Interviewer: A phenylalanine lies amid this site, with greasy side chains beside it and lysines around the rim. The target is TsaE, a tRNA threonylcarbamoyladenosine biosynthesis protein from a Pelagibacteraceae bacterium.

Its sequence is: MIKILITSLKKTEKLAKQFAAKSKINDIYFLRGELGSGKTTFARFFIHEVARLNKKKIKEPITSPTYNLINNYNCGNNINICHADLYRMKTIKEIEKIGFFEEIENKIVLIEWPEKIKKILKKKIDILFIKKNK

The starting minibinder, of 66 residues, is: NITKRELEAYIILAENLIEDVRDGDAEDIPEYEKLFLEYMEVVKKYAAKDKIKELEDGYEEVFKNQ

The predicted pose of the binder on its target:
Amino acid sequence: MIKILITSLKKTEKLAKQFAAKSKINDIYFLRGELGSGKTTFARFFIHEVARLNKKKIKEPITSPTYNLINNYNCGNNINICHADLYRMKTIKEIEKIGFFEEIENKIVLIEWPEKIKKILKKKIDILFIKKNK
Amino acid sequence: NITKRELEAYIILAENLIEDVRDGDAEDIPEYEKLFLEYMEVVKKYAAKDKIKELEDGYEEVFKNQ
Repeated sequence: MIKILITSLKKTEKLAKQFAAKSKINDIYFLRGELGSGKTTFARFFIHEVARLNKKKIKEPITSPTYNLINNYNCGNNINICHADLYRMKTIKEIEKIGFFEEIENKIVLIEWPEKIKKILKKKIDILFIKKNK
Repeated sequence: NITKRELEAYIILAENLIEDVRDGDAEDIPEYEKLFLEYMEVVKKYAAKDKIKELEDGYEEVFKNQ
């Protein structure tokens, strides 16, 4: 699990752009951390940067998937991003029922609150966002 | 054992810490140095020697020659 220290919006943007530039289809990112630690903000910058690098503007707001569970974004050049939030899911069976494991196939995947599926998805980039108290 | 993708993530993060200090964007230099050394524990095990040297040279520049 890789620790990231987040001290500002500008730093979050810089890191997200760097990760986006190196991202490839089937990459899976676990975004861990406390509420308000920068997970959704990182995902937002990441998605916009992937689209920008593929000459696509995403005109819709990139919103937290907490209530929708899964938001999909077409980033151009047949690159799609699945942004998921599993916080409200109680069991692996519940996650299976919404078609999550099918939905993530052949996409770049960003998963907030991934704890229930950590043992199922072995090949991931597991990030812990640490909020500095100061 | 880590994946190639995980190794790239450690390298990105290590490079970012160096650049933040170089650009004056690091508010807590001792914490940045500590975190950089944690990333380098992984990078030194798995990365190519020229990448390791590049990161070590950056460390000397920004943490030792302040």

How do they meet?

Designer: All the structures and binding outcomes here are computed predictions from a model, not measurements. The binder's first helix lies across that phenylalanine, F19, while its second runs along the target strand carrying K3 and L5. Each mutant is compared with the parent, the best design so far.

Interviewer: Take L to F at position 13, in the first helix. The leucine rests against the target's I2, I4, L15 and F19.

Designer: That mutant is far less likely to bind, by the model. The ring keeps those neighbours and reaches the target's I127, so lost contacts don't explain it. It may be too bulky or rigid for the space.

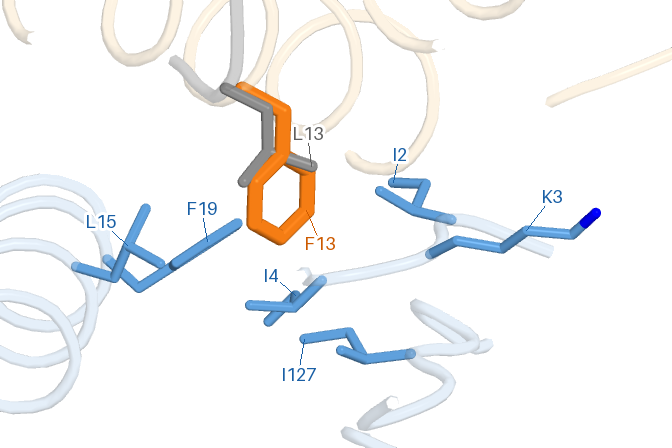
L to F at position 13, with the old side chain gray, the new one orange and target residues, including I4, L15, F19 and I127, blue. In every panel, a dashed line is a polar contact in that particular model; the text follows the consensus of the predictions, so the two can differ.

Interviewer: Next door, isoleucine touches the target's Q18, F19 and K22. What about I to K at position 12?

Designer: Binding becomes less likely in the model. Lysine keeps only Q18, and the binder's L13 and N16 lose the target's F19 and L15, respectively. A new salt bridge from binder E38 to target K3 apparently cannot repay the lost packing.

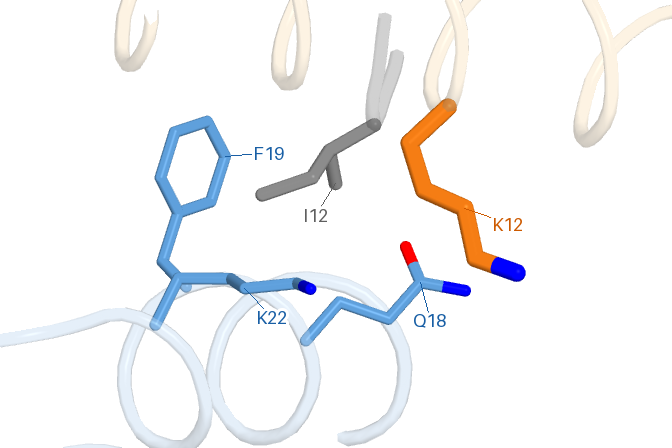
I to K at position 12, beside target Q18, F19 and K22.

Interviewer: And L to R at position 13, back among the target's I2, I4, L15 and F19?

Designer: The model makes it far less likely to bind and cannot place it with confidence. Burying a charge in that nonpolar patch is probably too costly.

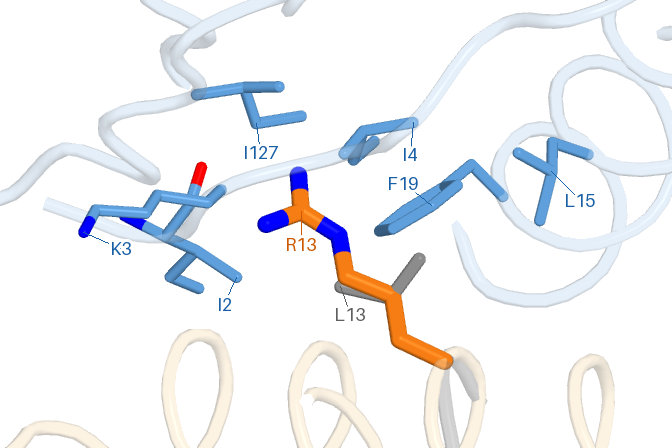
L to R at position 13, laid onto the parent's pose near target I4, L15 and F19.

Interviewer: What about the opposite charge in that patch, L to E at position 13?

Designer: Again predicted binding is far less likely, with no dependable arrangement of the chains. The patch seems to reject either charge.

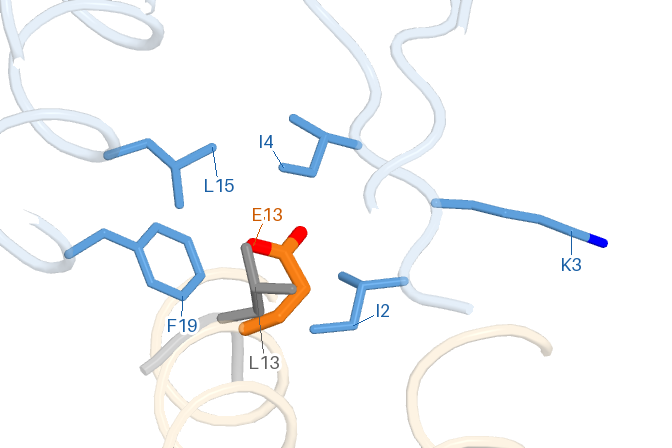
L to E at position 13, with target I2, I4, L15 and F19.

Interviewer: A helical turn earlier, alanine touches the target's F19. How does A to S at position 9 fare?

Designer: It is less likely to bind, by the model. Serine still meets F19, but the binder's I12 loses both F19 and K22 of the target. The hydroxyl may add polarity while filling little space.

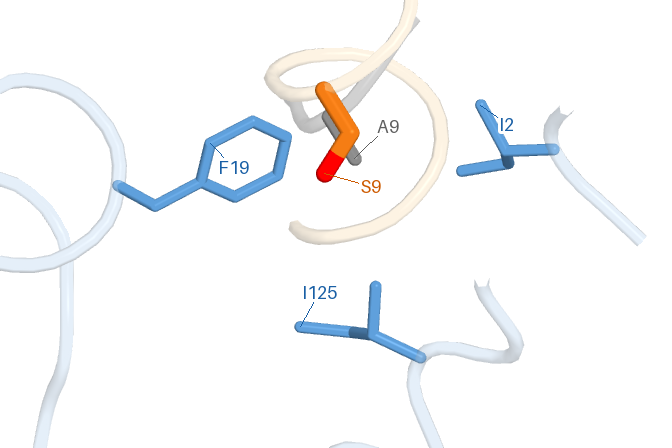
A to S at position 9, near target I2, F19 and I125.

Interviewer: And A to V at position 9, replacing the same alanine against F19?

Designer: This one is more likely to bind, by the model, and becomes the parent. Valine spans the target's I2, F19 and I125, probably filling room that alanine leaves empty. Elsewhere, binder R5 settles against target K22, and binder D25 forms a salt bridge with target K11. The binder's I12, L13 and N16 give up contacts with the target's K22, I2 and L15, respectively.

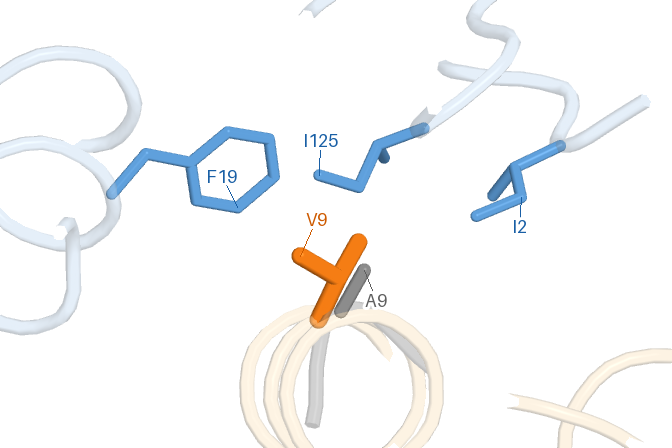
A to V at position 9, among target I2, F19 and I125.

Interviewer: Now E to D at position 8, E to D at position 27 and K to A at position 53. The glutamates graze the target's K22 and K132, respectively; the lysine, in the third helix, has no lasting contact.

Designer: Together they make binding more likely in the model, and all are carried forward. Binder D8 now leans on K22, while positions 27 and 53 hold nothing steadily. The shorter acid may sit better against K22, but no replacement can be credited alone.

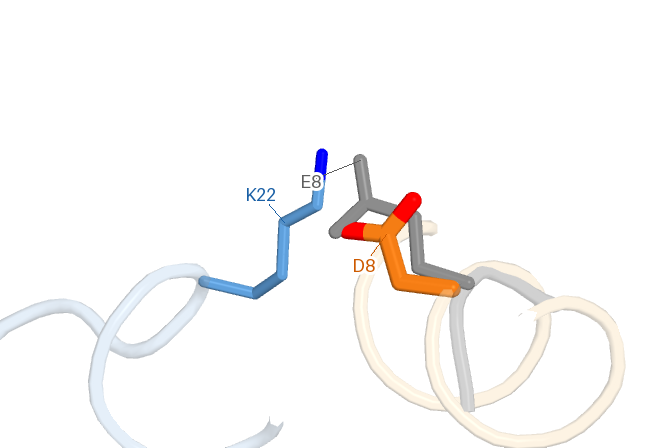
E to D at position 8, beside target K22.

Interviewer: What of K to Q at position 4, where the lysine has no regular partner on the target?

Designer: The predicted chance of binding is about the same, and the parent stays. Glutamine finds no partner either.

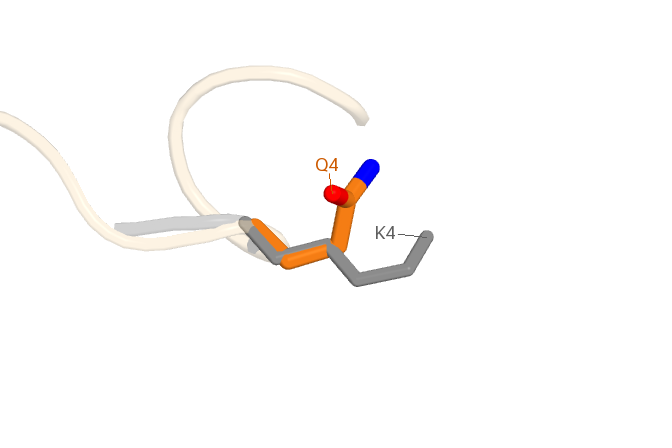
K to Q at position 4, with no target residue close enough to draw.

Interviewer: Consider R to T at position 5. Arginine touches the target's K22, D27 and I125, with a hydrogen bond to the K22 backbone and a salt bridge to D27.

Designer: By the model, the mutant is more likely to bind, so it is the new parent. Threonine keeps the backbone bond, hydrogen-bonds to target D27 and still lies against D27 and I125, though binder V9 loses target I2. A short side chain may make these bonds with less loss of freedom than a long, flexible one.

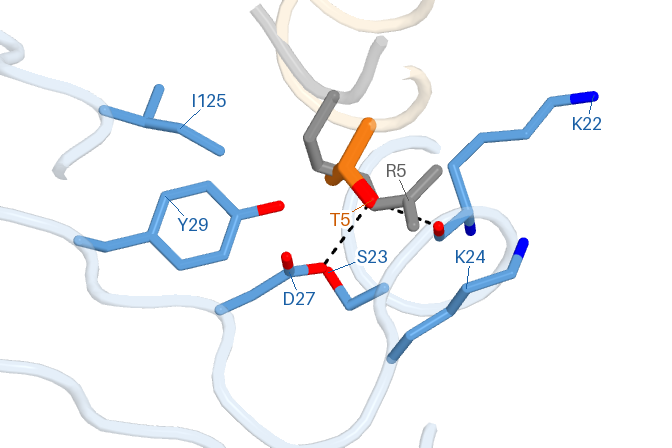
R to T at position 5, near target K22, D27 and I125.

Interviewer: The binder's valine now sits on the target's F19 and I125. What does V to K at position 9 do?

Designer: It leaves the design far less likely to bind, by the model. Lysine meets the target's F19 and Y29, but binder T5 loses its backbone bond and binder E6 loses target I125. Contacts around target K11 also rearrange. A long, charged chain probably fits this recess poorly.

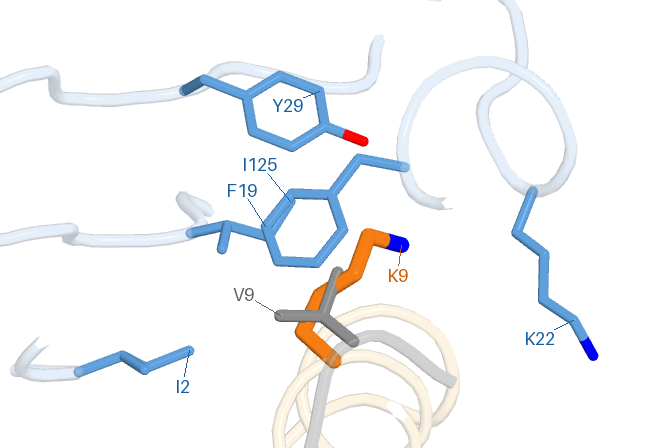
V to K at position 9, among target F19, Y29 and I125.

Interviewer: Take T to N at position 5, D to E at position 8 and E to K at position 38. On the target, the threonine bonds to K22 and D27, the aspartate rests on K22, and the glutamate brushes K3.

Designer: Modelled binding is far less likely. Asparagine bonds to the target's D27 and Y29 but misses the K22 backbone, binder E8 only skims K22, and binder K38 has no stable contact. The looser hold on K22 could matter, though the causes can't be separated.

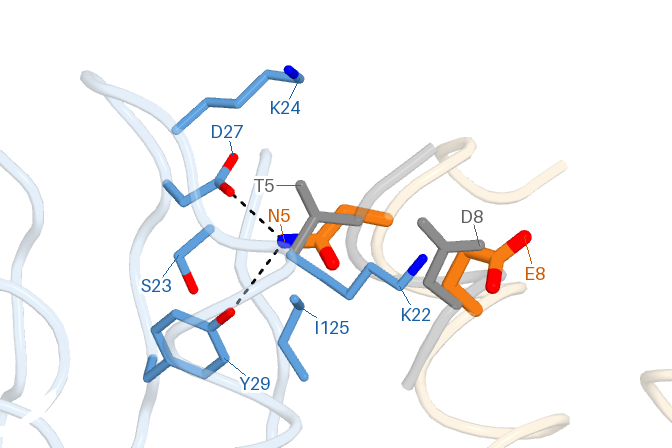
T to N at position 5 and D to E at position 8, near target K22, D27 and Y29.

Interviewer: How about I to K at position 12, E to I at position 19 and L to M at position 35? In that order, the old residues touch the target's Q18 and F19, pair with K14, and cover K3 and L5.

Designer: That combination is far less likely to bind, by the model, and yields no trustworthy complex. Lysine at position 12 is already unfavorable alone in an earlier parent; the others may add to the damage.

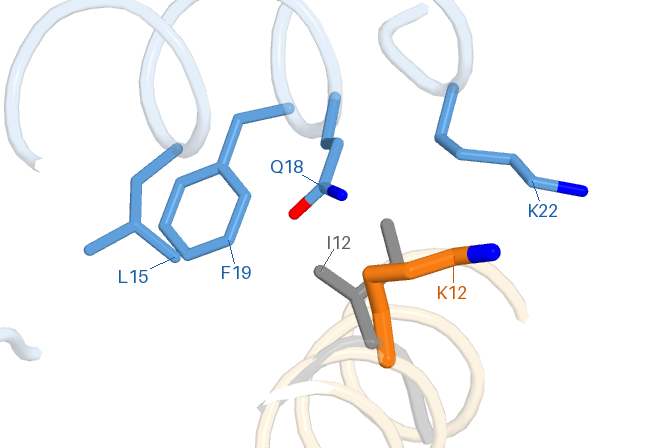
I to K at position 12, with target L15, Q18, F19 and K22.

Interviewer: Then V to N at position 9, D to E at position 25 and A to K at position 53? Valine touches target F19 and I125, the loop aspartate pairs with target K11, and alanine has no steady partner.

Designer: The model finds it about as likely to bind as the parent, which stays. Binder N9 keeps F19 and E25 keeps the salt bridge, although T5 loses its backbone bond. Asparagine is close to valine in size, so size may count for more than greasiness here, unless the other replacements mask a cost.

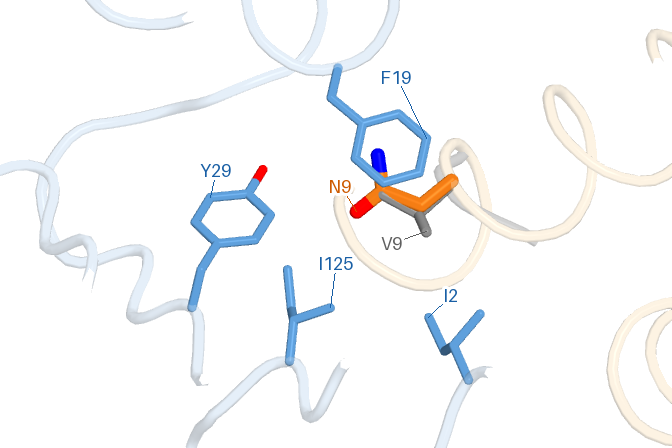
V to N at position 9, near target I2, F19, Y29 and I125.

Interviewer: What happens with K to P at position 49, a third-helix lysine with no persistent target contact?

Designer: The modelled likelihood of binding hardly moves, and the replacement isn't kept. Proline makes no steady contact either; it often disturbs helices, but no cost shows here.

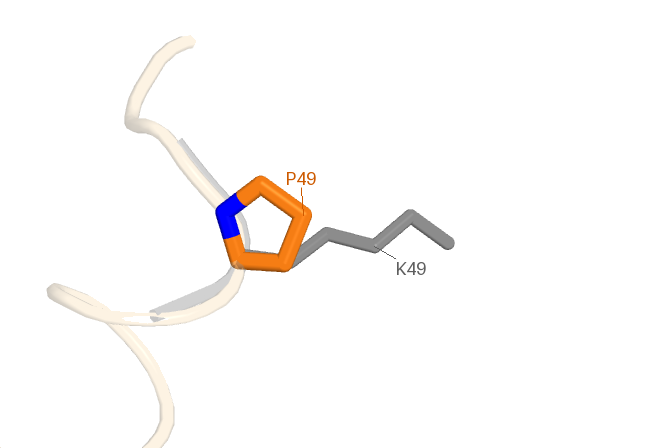
K to P at position 49, with no target residue near enough to show.

Interviewer: Suppose Y to R at position 10 comes with D to E at position 25 and A to K at position 53. Tyrosine lies on target I2, aspartate pairs with target K11, and alanine holds nothing.

Designer: Binding is about equally likely, by the model, so the parent stands. Arginine still covers I2, glutamate still pairs with K11, and binder I12 regains target K22. Arginine's hydrocarbon stem may stand in for the ring.

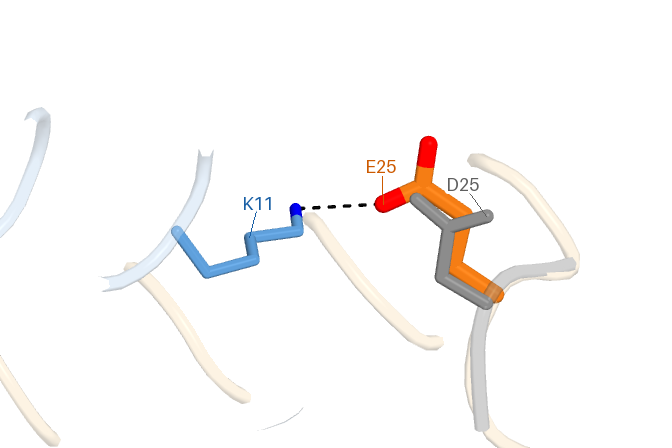
D to E at position 25, beside target K11.

Interviewer: Now N to H at position 1, T to A at position 5 and E to R at position 31. Asparagine has no steady contact, threonine bonds to target K22 and D27, and the second-helix glutamate touches target L5 and pairs with K132.

Designer: The model rates this mutant less likely to bind. Histidine stays free, alanine loses the hydrogen bonds, and arginine keeps L5 without the salt bridge. The binder's own D27 picks up K132, while its L35 leaves L5. The lost polar contacts are plausible causes, but none is isolated.

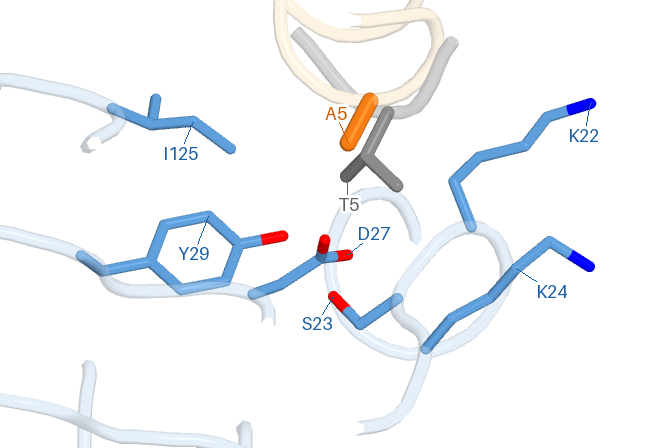
T to A at position 5, near target K22, D27 and I125.

Interviewer: And V to F at position 9, where valine meets the target's F19 and I125?

Designer: Less likely to bind, by the model. The ring adds the target's I2, K22 and Y29, and binder D8 and E38 gain salt bridges, yet binder T5 loses its hydrogen bonds. The extra bulk probably pushes that end of the helix out of position.

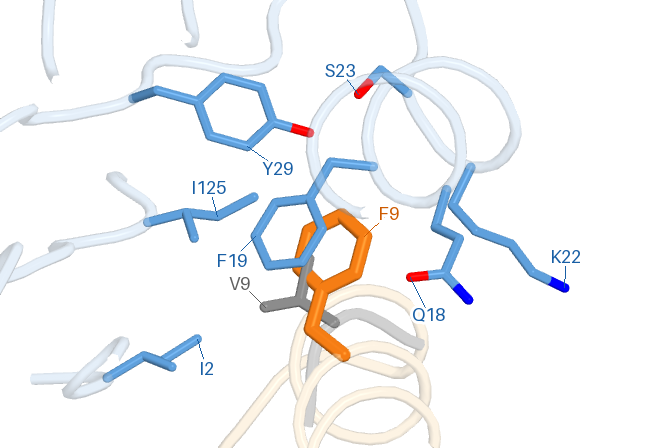
V to F at position 9, among target I2, F19, K22, Y29 and I125.

Interviewer: What about E to D at position 19, whose glutamate forms a salt bridge with the target's K14?

Designer: Its predicted chance of binding is much the same, and the parent is retained. Aspartate scarcely reaches K14, suggesting that this bridge contributes little.

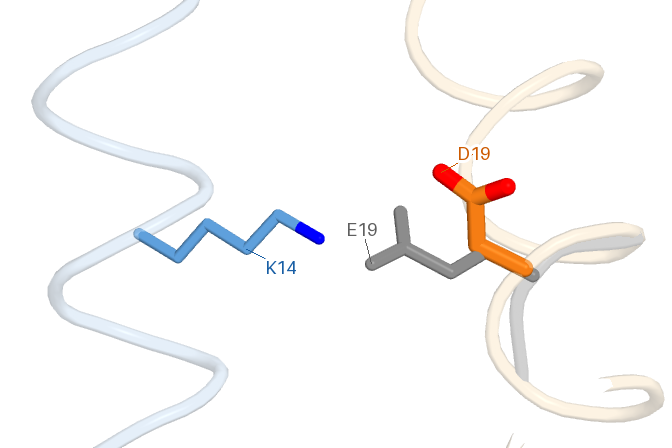
E to D at position 19, beside target K14.

Interviewer: And Y to F at position 10, the tyrosine against target I2?

Designer: By the model it is about as likely to bind, so tyrosine stays. Phenylalanine also covers I2, and the hydroxyl seems dispensable.

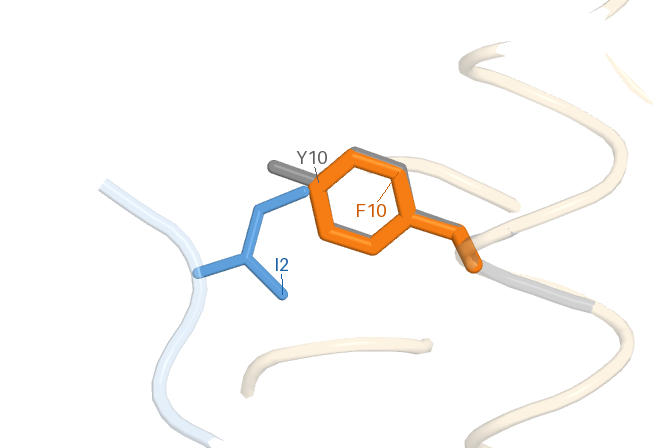
Y to F at position 10, beside target I2.

Interviewer: Which design comes out best?

Designer: The one carrying R to T at position 5, E to D at position 8, A to V at position 9, E to D at position 27 and K to A at position 53. By the model, it is far more likely to bind than the start, with a confidently predicted interface.

Its sequence is: NITKTELDVYIILAENLIEDVRDGDADDIPEYEKLFLEYMEVVKKYAAKDKIAELEDGYEEVFKNQ

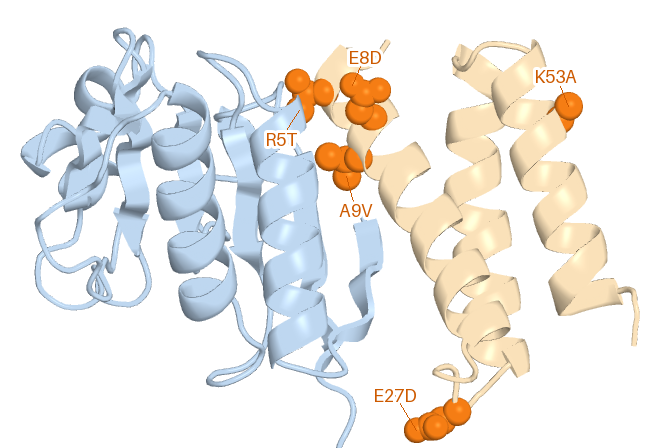
The whole final complex, with the target pale blue, the binder pale orange and side chains that differ from the start as orange spheres.

Interviewer: So what does this target want from a binder?

Designer: The predictions favor a first helix with closely fitted side chains around the target's F19: leucine at position 13, isoleucine at 12 and a medium-sized residue at 9, with valine the best supported. At position 5 they favor threonine, bonding to the target's D27 and K22 backbone. The second helix adds contacts to the target's first strand through positions 31, 32, 35 and 39, and acids face the rim lysines, though their separate worth is uncertain. Binder positions 4, 10, 25 and 49 tolerate the replacements tried, and 19 accepts aspartate.

The predictions argue against a charge at position 13, lysine at 9 or 12, serine at 9, and phenylalanine at 9 or 13, even though that ring touches more of the target.